We began with a 63-residue minibinder set against a bacterial PhoH-like protein domain-containing protein.

Target sequence: MSTLTVEHFEDYYDKKNEKEYSKFNKRRQRKQRTQKRDSLELRTISPMTENQSAAFALFDKGDNLMLHGVAGTGKTFISLYLALDELMNGSDLLDKIIIVRSVVPTRDIGFLPGKESEKMAVYEQPYKAICSQITNRGDGYDILKTKGKIEFISTSFIRGNTYDDSIIIIDEFQNMTDSEINSIMTRVGANSRVIVCGDFRQTDLTKPHEQSGAKLLLQLWSRMGYGNSNVEFEMNDIVRSGFVRQWIEARDEMNLV

Starting binder: MEEPFKVFENEEEAREFLEEYALSAFPFLDEDGRKAYLVEMPDGEYYVAVKEGDKFKLYPVKQ

Nothing here was measured: every structure and every outcome is a computed prediction.

The binder's second strand lay across the target, with backbone hydrogen bonds from Ala25 to target Val239 and from Leu29 to target Ser46. Between them, Phe26, Pro27 and Phe28 rested against a largely nonpolar surface that included target Ile45, Met48, Phe77 and Ile78. The fourth strand met a target helix at Ala129 and Gln133.

## Variant 1

Pro27Val/Phe28Leu was predicted to be deleterious. In the parent sequence, Pro27 touched target Met48 and Asp237, and Phe28 touched target Ile45 and Gln133. The variant could not be placed reliably, so we can only suspect that proline's rigidity or the aromatic ring mattered.

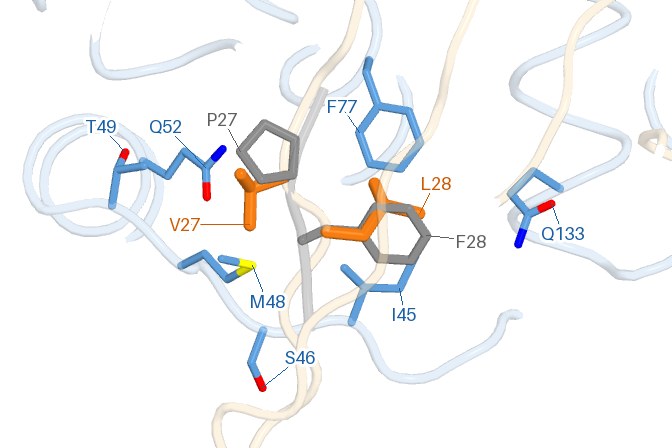
Pro27Val/Phe28Leu laid onto the parent pose near target Ile45, Met48 and Gln133, with old side chains gray, new ones orange and target residues blue. Each close-up shows one of several predicted models, with close polar atoms joined by dashes; only those that persist from model to model count as bonds in the text.

## Variant 2

Glu20Ile/Phe28Val was inferior by the score and gave no dependable pose. Glu20 had only grazed target Ser241, so the likelier cause was shortening Phe28, which had reached target Ile45 and Gln133.

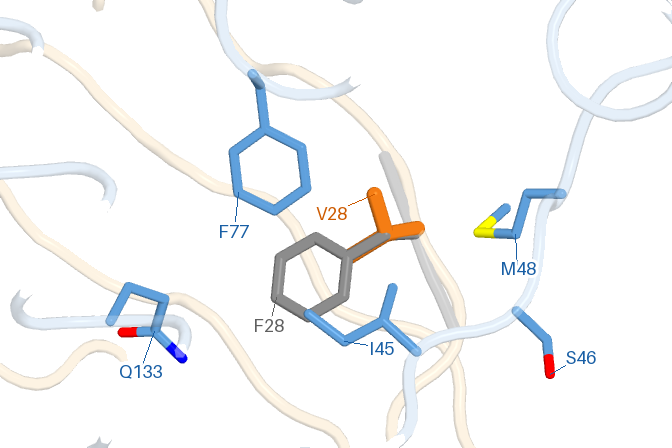
Phe28Val on the parent pose, near target Ile45 and Gln133.

## Variant 3

Arg15Ala/Pro27Leu/Lys62Asp was expected to reduce affinity. Arg15 had hardly met the target, whereas Pro27 had leaned on target Met48, and Lys62 had hydrogen-bonded to target Ser132 and Asn136. With the new geometry uncertain, losing the proline and reversing the charge at 62 both remained plausible causes.

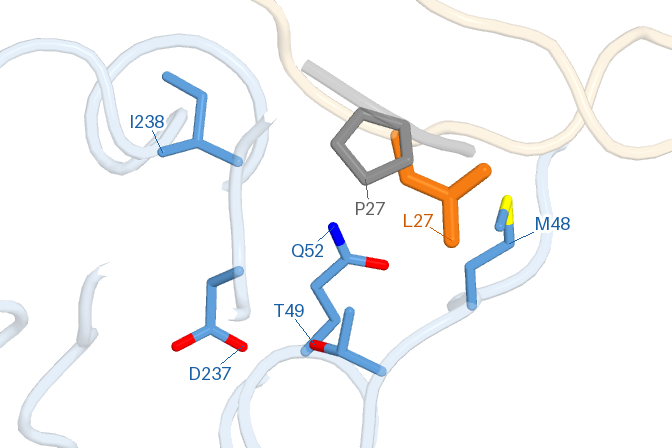
Pro27Leu on the parent pose, near target Met48 and Asp237.

## Variant 4

For Leu18Pro/Glu31Thr, the prediction was deleterious, with no trustworthy placement. Threonine could not reproduce Glu31's salt bridge to target Arg43. Leu18 was marginal to the interface, but a proline there may have disrupted the binder's helix.

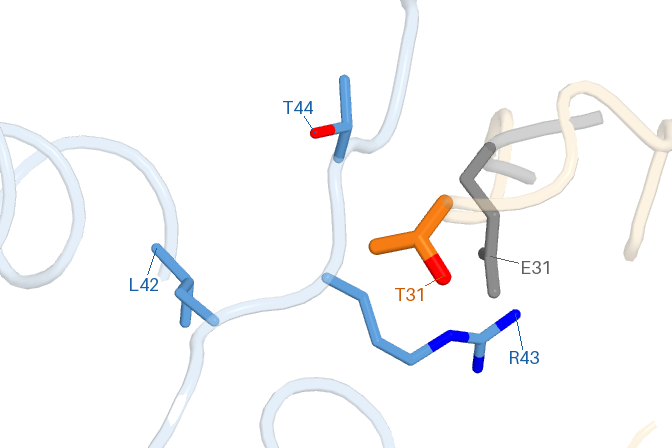
Glu31Thr on the parent pose, beside target Arg43 and Thr44.

## Variant 5

Glu19Trp/Leu23Thr/Val48His was predicted to be neutral. Trp19 added packing against target Val239, Gly242 and Arg245, Thr23 stayed peripheral, and His48 met target Gln133 as valine had. Binder Tyr37, however, lost target Val239, perhaps offsetting the gains. The starting design remained the parent sequence.

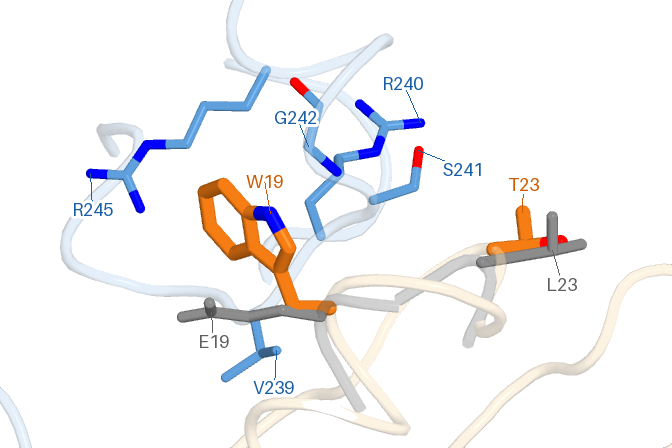
Glu19Trp/Leu23Thr near target Val239, Arg240 and Arg245.

## Variant 6

Ser24Glu was expected to enhance affinity greatly. Serine had simply rested on target Ile238. Glutamate kept that contact, reached target Ala71, formed a salt bridge with Arg240, and hydrogen-bonded to the backbone of Gly72, Thr73 and Gly74.

Why might this suit the site? Those three target residues begin a helix, where free backbone NH groups can cradle a negative charge, and glutamate apparently had the length to deliver one. Binder Glu40 also gained a hydrogen bond to target Thr73. This variant became the parent sequence.

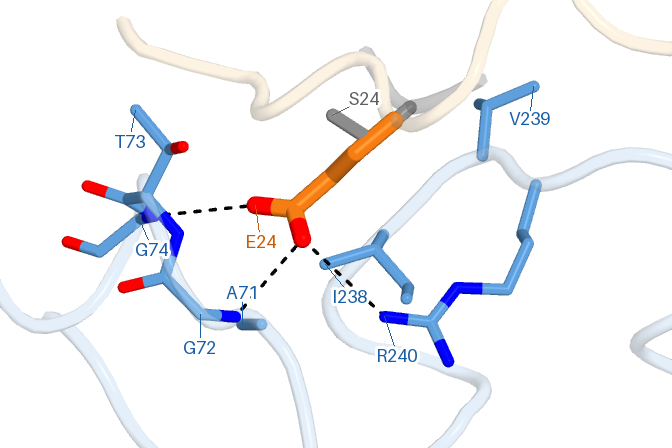
Ser24Glu with target Gly72, Thr73, Gly74 and Arg240.

## Variant 7

Glu19Asn/Leu23Arg/Gln63His was far inferior by the score, and its pose was uncertain. Glu19 had made a backbone hydrogen bond to target Gly242, while Leu23 and Gln63 only brushed the surface. Removing an acid and adding a base near target Arg240 may have been electrostatically unfavorable.

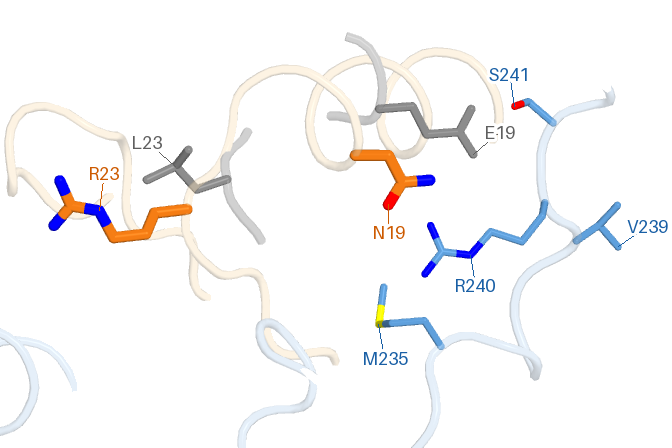
Glu19Asn/Leu23Arg near target Val239, Arg240 and Ser241.

## Variant 8

Ala25Phe/Glu31His was predicted to be strongly deleterious, and no convincing complex emerged. A bulky ring may have crowded the backbone pairing of position 25 with target Val239, and histidine would be a poor replacement in the salt bridge to target Arg43.

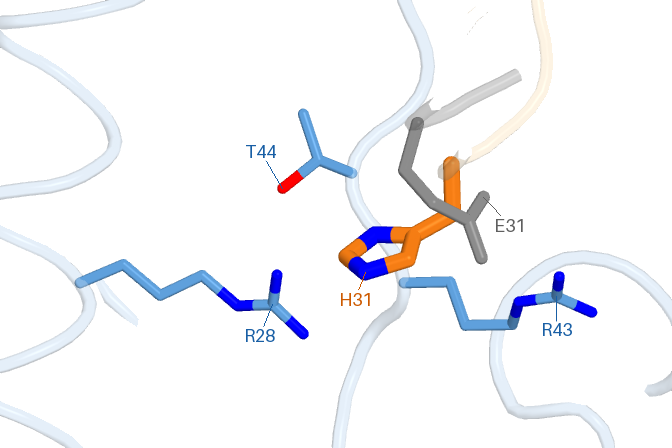
Glu31His near target Arg28, Arg43 and Thr44.

## Variant 9

With Phe28Trp/Val48Ser, affinity was expected to be sharply reduced. Phe28 had lain against target Ile45 and Phe77, and Val48 against target Gln133. Tryptophan may have been too large, or serine too small, but there was no reliable pose to tell us.

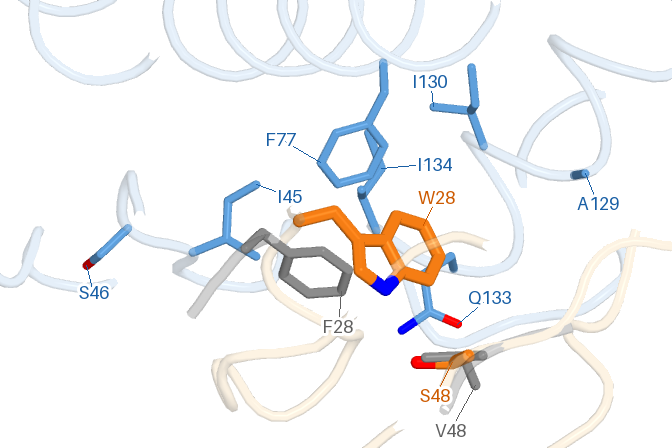
Phe28Trp/Val48Ser on the parent pose, near target Ile45, Phe77 and Gln133.

## Variant 10

Val7Ile/Leu38Phe was predicted to be beneficial. On the third strand, Leu38 had reached only target Phe77; phenylalanine also reached Thr73, Ala129, Ile130 and Gln133, apparently filling space between two target helices. Position 7 had no consistent target contact before or after, so the ring was the likelier contributor, though it was not tested alone. Both substitutions were carried forward.

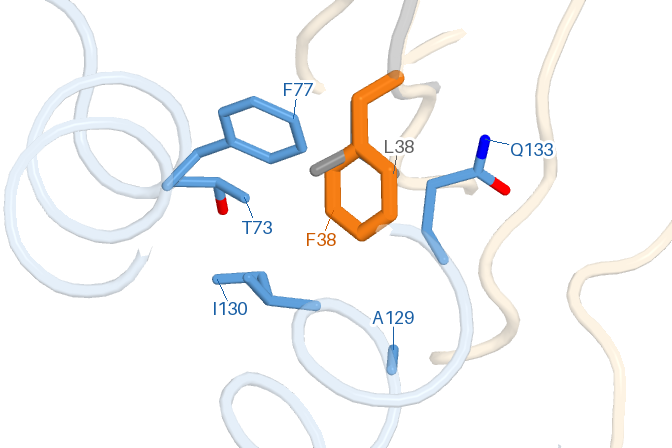
Leu38Phe among target Thr73, Phe77, Ala129, Ile130 and Gln133.

## Variant 11

By the score, Tyr46Met/Val61Asn/Gln63Leu was inferior. Tyr46 had covered target Gln125, Pro126 and Ala129, whereas methionine met Gln133. Asn61 gave up valine's contact with target Ala129, although Leu63 found new packing around target Asn136. The binder shifted, and Glu24 lost its hydrogen bonds to target Gly72 and Thr73, which probably outweighed that gain.

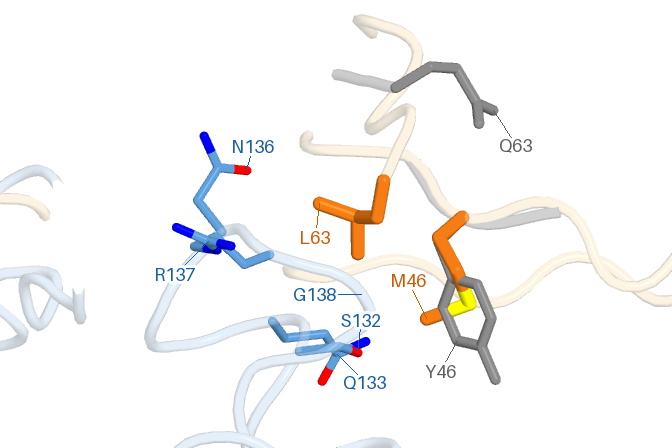
Tyr46Met/Gln63Leu near target Ser132, Gln133 and Asn136, with the old binder laid onto the new pose.

## Variant 12

Phe26Met/Leu29Trp/Pro42Phe was superior by the score. Met26 kept target Gly74, Phe77 and Ile78 but let go of Gln52 and Phe233. Trp29 made the same contacts as leucine, with target Ser46 and Met48. In a loop, Phe42 reached target Ser241, where proline had made no lasting contact. These exchanges did not clearly explain the gain. All three substitutions entered the parent sequence.

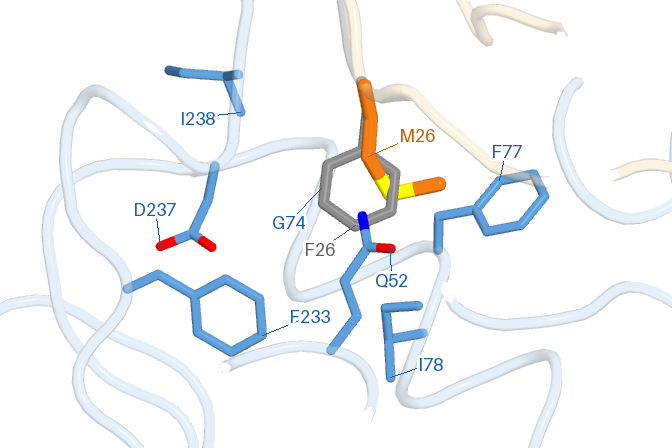
Phe26Met near target Gly74, Phe77 and Ile78.

## Variant 13

Glu19Gln was predicted to be neutral and was not kept. Both side chains merely skimmed target Val239 through Gly242, suggesting that the charge at this helix position mattered little.

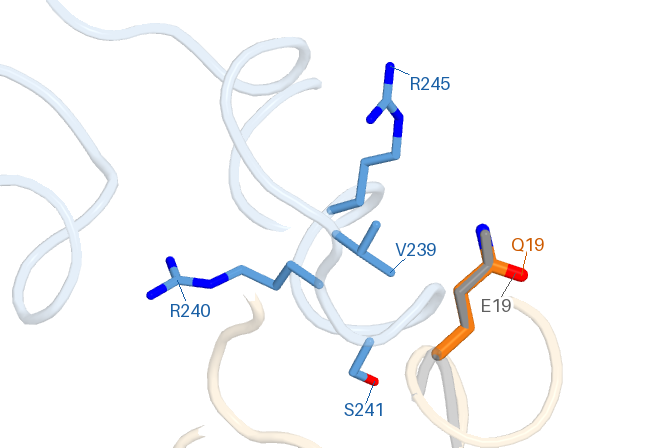
Glu19Gln near target Val239, Arg240 and Ser241.

## Variant 14

Phe38Leu/Tyr46Leu was expected to reduce affinity. Leu38 touched target Arg43 but lost Thr73, Ala129 and Ile130, while Leu46 traded target Gln125 and Pro126 for Gln133. Glu24 again lost its bonds to target Gly72 and Thr73, so one or both rings may have helped hold the glutamate in place.

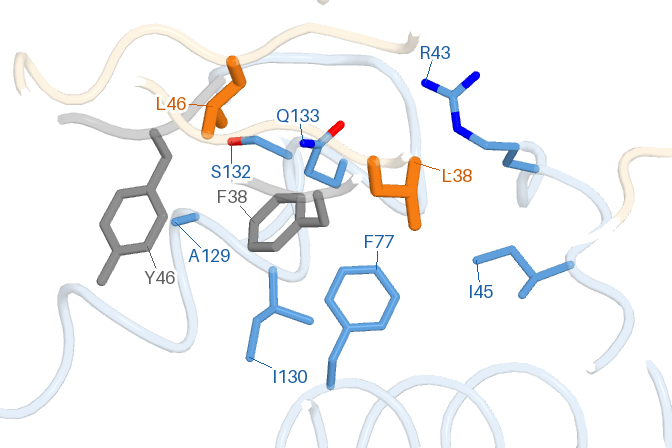
Phe38Leu/Tyr46Leu near target Phe77, Ala129 and Gln133.

## Variant 15

Arg15Asn/Phe28Ile came out far inferior by the score. The local contacts did not explain this: position 15 lost only a glancing touch on target Val239, and Ile28 kept target Ile45 while adding Phe77. The cost may have arisen farther away, where hydrogen bonds from Leu23 to target Arg240 and from Glu24 to target Gly74 disappeared.

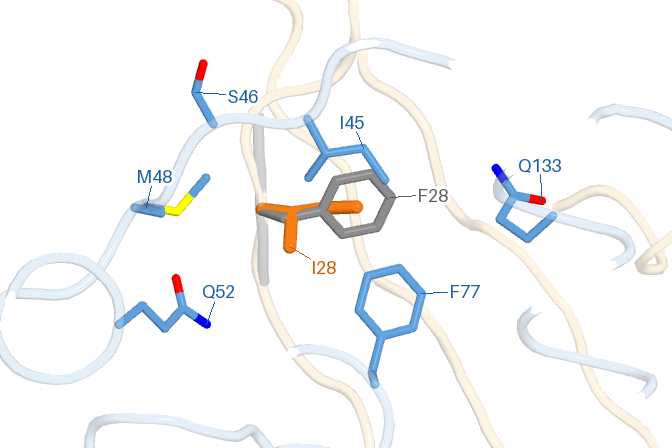
Phe28Ile near target Ile45 and Phe77.

## Variant 16

For Trp29Phe, the predicted effect was neutral, and tryptophan stayed. Phenylalanine preserved the backbone bond to target Ser46 and the packing on Ser46 and Met48, adding Pro47. Either ring seemed able to cover this loop.

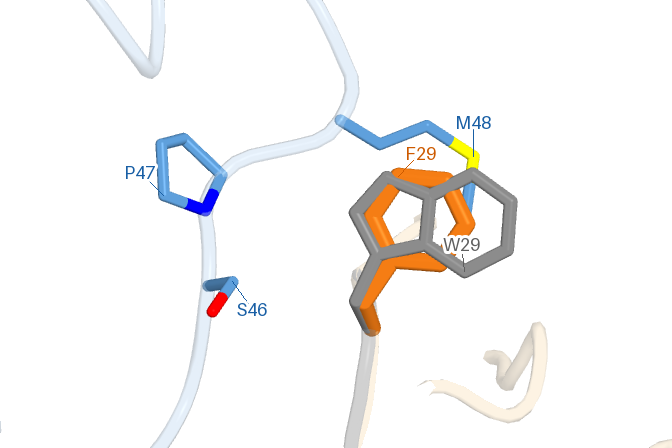
Trp29Phe beside target Ser46, Pro47 and Met48.

## Variant 17

Glu24Gln was predicted to be deleterious. Glutamine still touched target Gly72 and Ile238, but lost the salt bridge to Arg240 and the hydrogen bonds to the backbone of Gly72 through Gly74. Because the two side chains are nearly the same size, this pointed to charge as the feature the site favored.

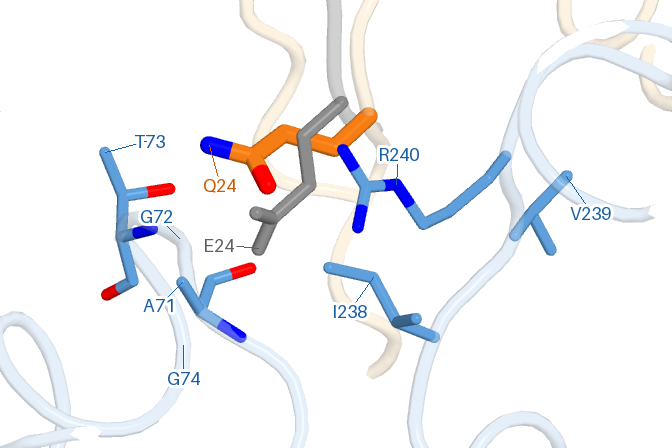
Glu24Gln with target Gly72, Thr73, Gly74 and Arg240.

## The design and its lessons

The best design was variant 12, far superior to the start by the score and with a confidently predicted interface. It carried Val7Ile/Ser24Glu/Phe26Met/Leu29Trp/Leu38Phe/Pro42Phe.

Final binder: MEEPFKIFENEEEAREFLEEYALEAMPFWDEDGRKAYFVEMFDGEYYVAVKEGDKFKLYPVKQ

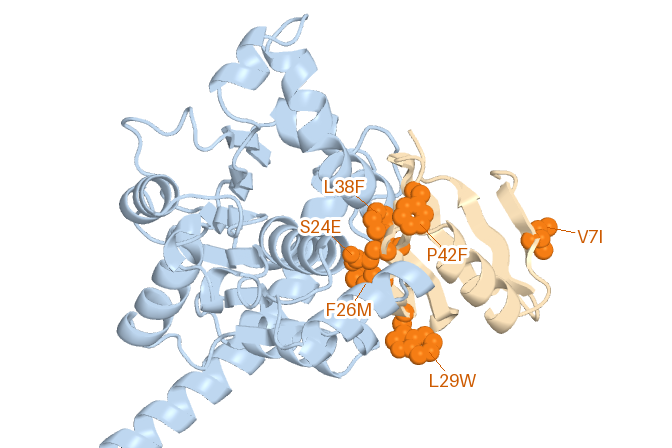
The final complex, with the target pale blue, the binder pale orange and side chains that differ from the start as orange spheres.

So what did this target want? Above all, the predictions favored glutamate at binder position 24, facing the backbone of target Gly72 through Gly74 and pairing with Arg240. They favored a second strand tied by its backbone to target Val239 and Ser46, with nonpolar side chains at 26 through 29, and aromatic rings at 38 and 46 against the helix bearing target Ala129. Positions 19 and 29 allowed some latitude.

The predictions also favored keeping small Ala25, rigid Pro27, aromatic Phe28 and acidic Glu31, although these were only ever changed alongside other residues. On that evidence, the things to avoid were resizing Phe28, putting proline in the helix, and any substitution that neutralized Glu24 or loosened its hydrogen bonds, even when it added packing elsewhere.